Client: The target is a RelE/ParE family toxin from a type II toxin-antitoxin system of Collinsella tanakaei: MRAVFSDAAVEDLESIERYILSYRDEPFLERFEEGLAALVRSIAERPWSRPVYQFPPGAEPTMEYRSANTYNYKVFYRVDEPSDTVIVYRILHVRSDFTRVF

The starting binder is a nanobody, numbered sequentially along its chain: QVQLQESGGGLVQAGGSLRLSCAVSGITLSGYDMYWYRQAPGKQRELVAIIFKFPIEYYADSAKGRFTISRDNTKNTVYLQMDNLKPEDTAVYYCNAKRGRAQYWGQGTQVTVSS

Predicted complex (target, then binder):
């Protein structure tokens, strides 16, 4: 499948890049980006192999999201079968409160 | 010296198509995330599309379903295919290359869509 980012995922990535660059460590940013790319490629090759993320009762969003981790970040995505596309919706730090951002 | 040179703009009737090119020299395109922005007179520059250095894309709502970003690393060139053009697409279109702290801009190409 092909992969695209949502608006929110682009904003998430830009915030992560700014955070990483605040330490003036571009080599670490490049390793993070390589890890993210490998994860998204893996998802696009086997989009149904990752679990549906289980939100707390009463905090469920209107849609189901699958998730996978790289470094300290969780990638939330959906599969759009008609377009043969994986849509990455969010890229969030694992310590984030996911119930407040969907 | 890094240079980004946009081309392919011009005057087109509504419903028509244009293909913009951004020819890049002084850097290797495959190492950079490539952006298209546009700016209409009196408005802020807005993001249109991104093609990341890995094969992932982004499109703004105004571009989804009509515009396609692509890259050819052998020609060191990025493209923006624009279909079903509307008068509100009239703007100067800029390409931008970004990697870490490094960022480079082209000088822009004018797109004018007439009714």
């Amino acid at each position: 499948m092909r992969a695209v980012f949502s608006d929110a995922a682009v904003e998430d990535l830009e915030s992560i890049e700014r955070y990483i660059l605040s330490y003036r460590d571009e080599p670490f940013l490049e390793r993070f980006e390589e890890g993210l790319a490998a994860l998204v490629r893996s998802i696009a090759e086997r989009p149904w192999s990752r679990p549906v993320y289980q939100f707390p009762p009463g905090a469920e969003p209107t849609m189901e999201y699958r998730s996978a981790n790289t470094y300290n970040y969780k990638v939330f995505y959906r599969v759009d079968e008609p377009s043969d596309t994986v849509i990455v919706y969010r890229i969030l730090h694992v310590r984030s409160d996911f119930t407040r951002v969907f | 010296q890094v240079q980004l040179q946009e081309s392919g703009g011009g005057l087109v009737q509504a419903g028509g198509s244009l293909r913009l090119s951004c020819a890049v020299s002084g850097i290797t395109l495959s190492g950079y995330d490539m952006y298209w922005y546009r700016q209409a007179p009196g408005k802020q520059r807005e993001l249109v599309a991104i093609i990341f250095k890995f094969p992932i894309e982004y499109y703004a709502d105004s571009a989804k379903g009509r515009f396609t970003i692509s890259r050819d690393n052998t020609k060191n060139t990025v493209y923006l295919q624009m279909d079903n053009l509307k008068p509100e697409d009239t703007a100067v279109y800029y390409c931008n290359a970004k990697r870490g702290r490094a960022q480079y801009w082209g000088q822009g190409t004018q797109v004018t869509v007439s009714s």

Where does it sit?

Consultant: Its CDR2 pairs with the target strand from Arg2 to Phe5 and covers nearby helical residues, including Val10, Leu13 and Val40. Its CDR3 reaches target Glu26 and Glu30. The structures and the effect of every change come from computational predictions, and none is measured.

Client: The first step is I56L+Y58F+Y59M+R101Q. Binder Ile56 rests on the target strand and Val40, Tyr58 hydrogen-bonds to target Asp7, which binder Tyr59 grazes, and Arg101 pairs with target Glu26. Does affinity go up or down?

Consultant: Far down, in the prediction. No reliable pose emerges, so contacts cannot single out a cause.

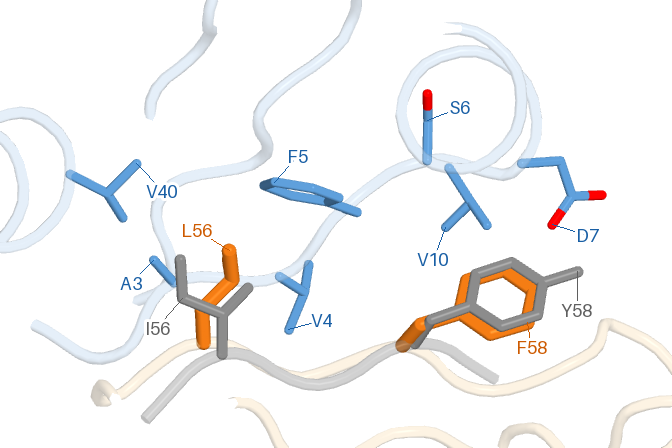
I56L and Y58F near target Phe5, Asp7 and Val40, with old side chains gray, new ones orange and target residues blue. Here and below, any dashes link polar atoms that lie close in one sampled model; the text counts only contacts that most of the models share.

Client: Binder Lys53 forms a salt bridge with target Glu33. With K53H, does the binder hold on any differently?

Consultant: Yes, its predicted hold loosens. Histidine touches target Glu33 without the bridge. Being mostly neutral, it probably gives up an attraction that added packing on target Leu36 and Val88 cannot replace.

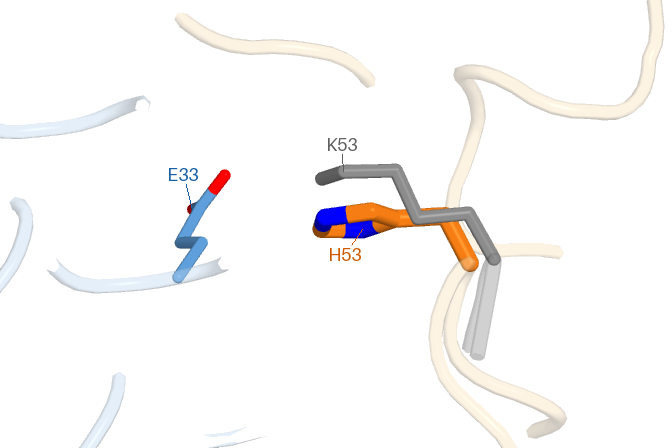
K53H beside target Glu33.

Client: Binder Phe52 lies against target Phe5 and Leu13, and Gly100 skims target Leu21 and Leu29. Is the binder worse after F52I+Y58F+Y59W+G100E, which also replaces both tyrosines near target Asp7?

Consultant: Yes, it is predicted to bind far worse, with no dependable pose. A glutamate near the target's acidic helix may contribute, but the changes cannot be separated.

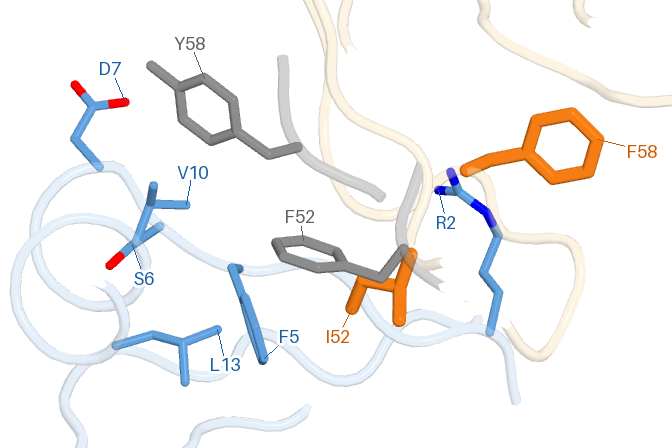
Y58F and F52I laid onto the earlier pose, near target Phe5, Asp7 and Leu13.

Client: Binder Arg99 bridges to target Glu30. Does R99N weaken or strengthen the grip?

Consultant: It weakens the modelled grip. Asn99 finds no steady partner, and binder Arg101 stops packing against target Leu21. Asparagine presumably lacks the reach and charge that suit target Glu30.

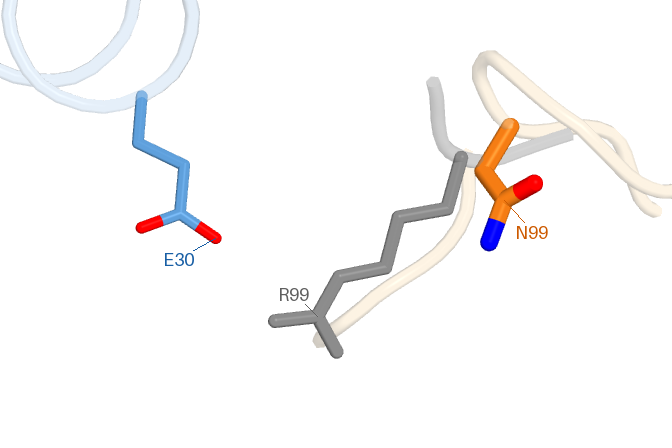
R99N beside target Glu30.

Client: Binder Glu57 bridges to target Arg2 and makes backbone hydrogen bonds with target Ala3 and Phe5. F52L+I56R+E57R+Y58P replaces it and its packing neighbours. Which way does affinity move?

Consultant: Predicted affinity falls steeply, and the pose is uncertain. Proline may distort the strand pairing, while the arginines would put positive charge on a nonpolar patch and beside target Arg2.

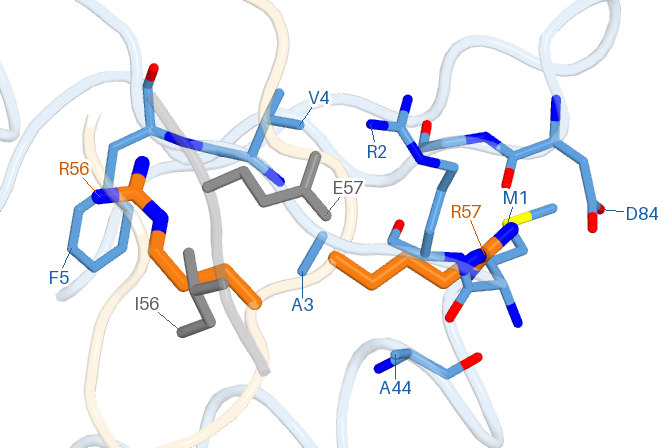
I56R and E57R laid onto the earlier pose, near target Arg2, Val4 and Phe5.

Client: F52W+E57L+R99S+R101M alters the ring on target Phe5 and the partners of target Arg2, Glu30 and Glu26. Is the hold any different?

Consultant: Yes, it is computed to be weaker. Trp52 adds target Val10 to its contacts, though binder Ile50 loses it, and Leu57 keeps the backbone bonds. The salt bridges at the changed positions disappear, which likely explains some of the decline.

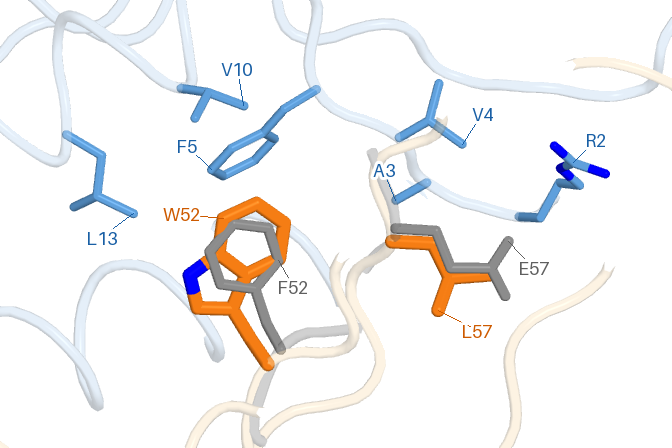
E57L and F52W near target Arg2, Phe5, Val10 and Leu13.

Client: K53I+Y58E+G100R+R101K changes residues touching target Glu33, Asp7, Leu29 and Glu26, respectively. Is it worse than the current lead?

Consultant: Yes, far worse by prediction, with no trustworthy placement. Plausibly, Ile53 forfeits the salt bridge while Glu58 repels target Asp7.

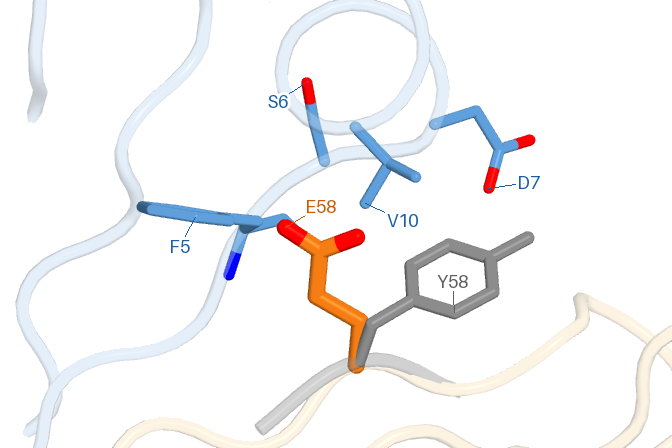
Y58E laid onto the earlier pose, near target Ser6, Asp7 and Val10.

Client: Does E57M alone, replacing the partner of target Arg2, weaken or strengthen the grip?

Consultant: Neither, the predicted grip is essentially unchanged, so the starting design remains the current lead. Met57 loses the bridge but keeps the backbone bonds, and binder Arg101 loses its bridge to target Glu26. The backbone seems to matter more than the charge at position 57.

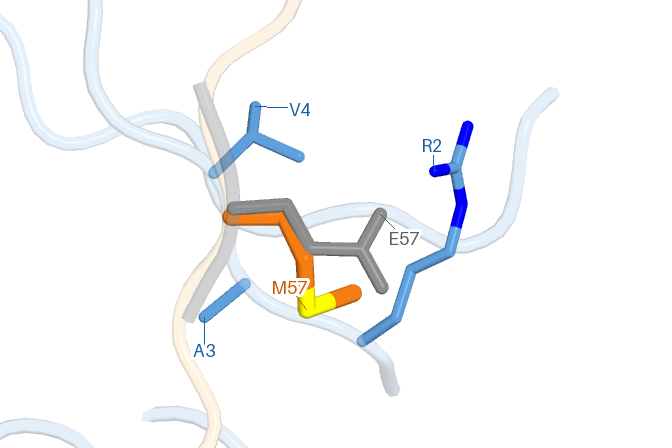
E57M beside target Arg2, Ala3 and Val4.

Client: F52Y adds a hydroxyl to the ring lying on target Phe5 and Leu13. Does that push affinity up or down?

Consultant: Up, as modelled, and this becomes the current lead. Tyr52 keeps the same partners, binder Tyr58 gains contact with target Phe5, and Arg101 no longer sits near the like-charged target Arg24. A subtle repositioning may help, but the contacts show no direct role for the hydroxyl.

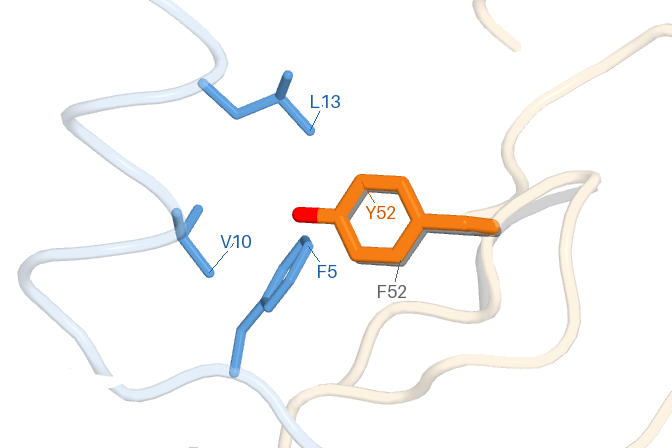
F52Y beside target Phe5, Val10 and Leu13.

Client: Binder Leu29 and Lys98 have no steady contacts, while Ile56 covers the target strand and Val40. Does L29A+I56V+K98R alter the hold?

Consultant: Yes, it is expected to hold better, and all three changes carry forward. Ala29 remains uninvolved, Val56 keeps the same partners, and Arg98 forms a salt bridge with target Glu14. That bridge could explain the gain, though no variant isolates it.

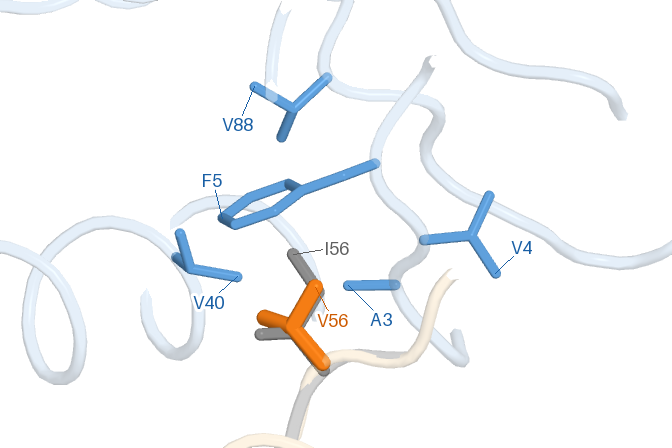
I56V among target Ala3, Val4, Phe5 and Val40.

Client: Binder Phe54 now rests on target Phe5, Leu36 and Ala37. Y52F+F54D+V56F+Y59F changes it and other residues touching the target strand. Is binding worse?

Consultant: Yes, predicted binding is much worse, without a credible pose. Phe56 may be too bulky, and Asp54 would bring charge to a nonpolar surface.

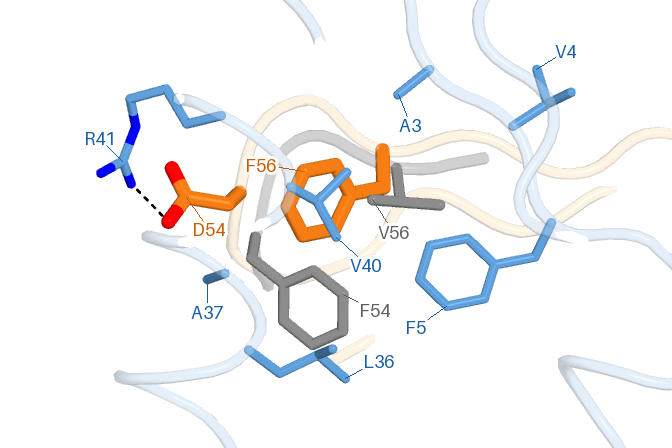
V56F and F54D near target Phe5, Leu36, Ala37 and Val40.

Client: Y52E+F54I+Y59H replaces two rings on target Phe5 and one brushing target Arg2 and Asp7. Is the grip weaker or stronger?

Consultant: Far weaker in the prediction, and the placement is unresolved. Burying Glu52 against the target's hydrophobic Phe5 and Leu13 is one likely cost.

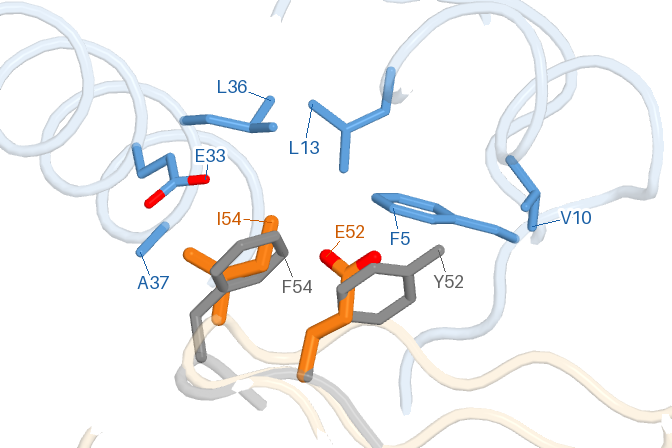
Y52E and F54I laid onto the earlier pose, near target Phe5, Leu13 and Leu36.

Client: K53R+Y58F+R99Y changes the partners of target Glu33, Asp7 and Glu30. Does affinity rise or fall?

Consultant: Computed affinity falls sharply. Arg53 keeps its bridge, Phe58 still packs but loses the hydrogen bond to target Asp7, and Tyr99 trades the bridge with target Glu30 for a hydrogen bond and packing. Either loss, or both, could be responsible.

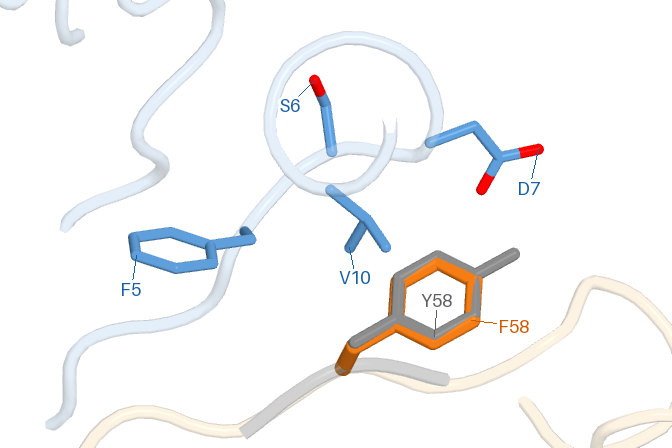
Y58F beside target Ser6, Asp7 and Val10.

Client: Binder Tyr52 covers target Phe5 and Leu13, Arg99 pairs with target Glu30, and Gly100 grazes target Glu26. Does Y52N+R99K+G100S hold differently?

Consultant: Yes, it loses much of its predicted hold and has no convincing pose. Lysine preserves the charge, so suspicion falls more on small, polar Asn52, without proof.

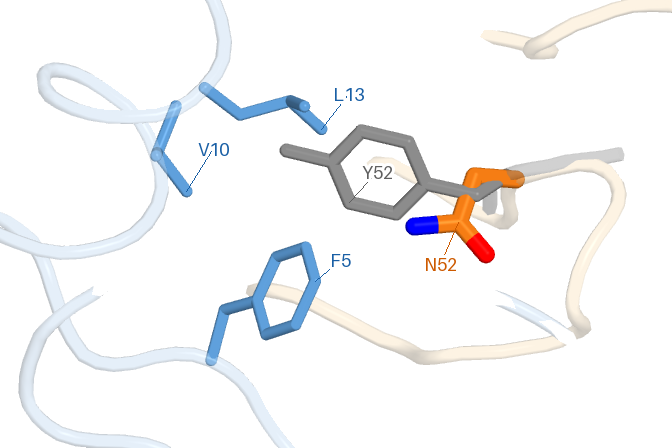
Y52N beside target Phe5, Val10 and Leu13.

Client: The next step is Y35T+F54G+R98K+G100T. Binder Tyr35 brushes target Glu14, Arg98 bridges to it, Phe54 lies on target Phe5, Leu36 and Ala37, and Gly100 skims target Glu26. Is this worse than the current lead?

Consultant: No, it is predicted to bind better and becomes the current lead. The Gly54 backbone hydrogen-bonds to target Arg41, Thr100 meets target Glu26, and framework Lys64 bridges to target Asp7. Binder Asp33 also no longer sits close to target Glu17 and Glu33. Together these apparently outweigh the lost ring and bridge, with Thr35 and Lys98 making no steady contact.

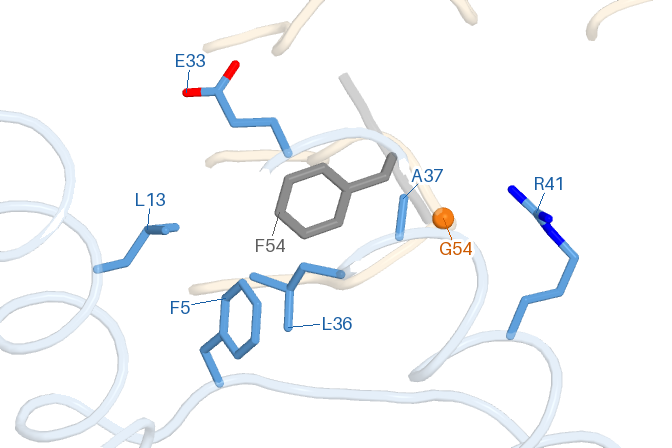
F54G near target Phe5, Leu36, Ala37 and Arg41.

Client: Binder Tyr52 still lies on target Phe5 and Leu13. Does Y52F weaken or strengthen the grip?

Consultant: Neither, as modelled, so tyrosine stays. Phe52 keeps those partners and adds target Val10. The ring appears to be what counts, with the hydroxyl's benefit depending on its surroundings.

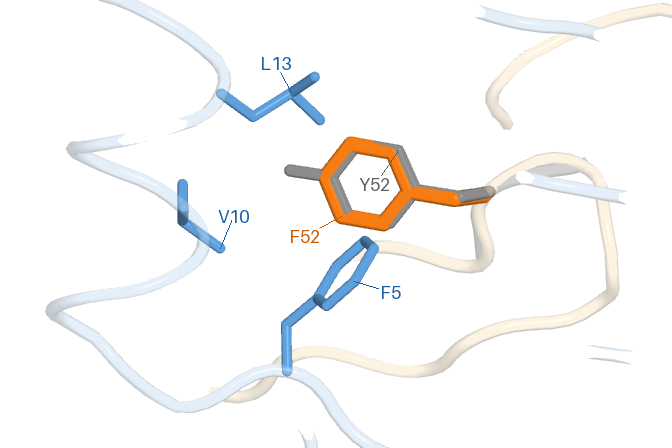
Y52F beside target Phe5, Val10 and Leu13.

Client: Y52W+Y58R+T100R+R101H replaces the rings on target Leu13 and Asp7, plus both residues resting on target Glu26. Where does affinity go?

Consultant: Far down by prediction, with no reliable pose. Trp52 is compatible with a pose in an earlier step, so losing Tyr58 or crowding CDR3 seems the likelier cause.

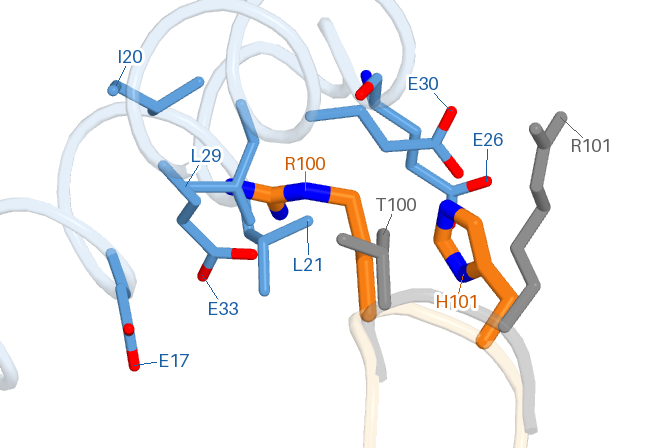
T100R and R101H laid onto the earlier pose, near target Leu21, Glu26 and Glu30.

Client: Y52L+V56H+E57F+R101E changes three residues touching the target strand and one on target Glu26. Is the hold any different?

Consultant: Yes, the predicted hold is far weaker, and the binder sits differently. Leu52 meets target Tyr89, His56 only brushes the target, Phe57 pairs its backbone with target Asp7, and Glu101 has no steady partner. Disturbing the hydrophobic contacts may undo the original strand pairing.

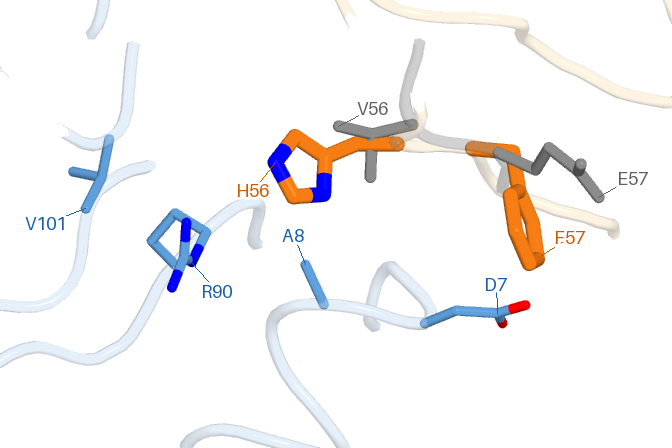
V56H and E57F with the old binder laid onto the new pose, near target Asp7, Ala8, Arg90 and Val101.

Client: Which design comes out best?

Consultant: The one carrying L29A+Y35T+F52Y+F54G+I56V+G100T, with position 98 back to lysine. Its interface is confidently modelled, and it is predicted to bind far better than the start: QVQLQESGGGLVQAGGSLRLSCAVSGITASGYDMTWYRQAPGKQRELVAIIYKGPVEYYADSAKGRFTISRDNTKNTVYLQMDNLKPEDTAVYYCNAKRTRAQYWGQGTQVTVSS

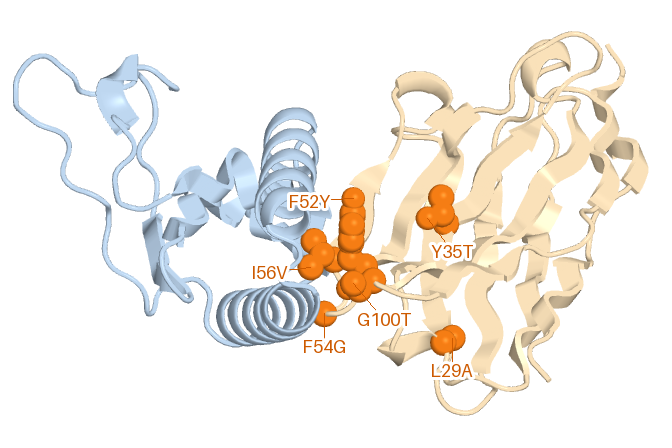
The final complex, with the target pale blue, the binder pale orange and side chains differing from the start as orange spheres.

Client: What does this target want from a binder?

Consultant: The predictions favor a CDR2 that pairs its backbone at position 57 with target Ala3 and Phe5, with either glutamate or methionine there. Around it, they favor tyrosine or phenylalanine at 52 on target Phe5 and Leu13, and a compact, branched hydrophobic residue at 56. They also favor Tyr58, which both packs and hydrogen-bonds to target Asp7. Every variant replacing it fares far worse, though always alongside other changes.

Facing target Glu33 and Glu30, they favor positive side chains at binder positions 53 and 99, although the Arg99 bridge is not among the best design's contacts. Gly54 near target Arg41 and Thr100 on target Glu26 do well as part of a group.

They argue against charged or small polar residues at 52, bulky or charged ones at 56, and removing the positive charges that face the target's acidic helix.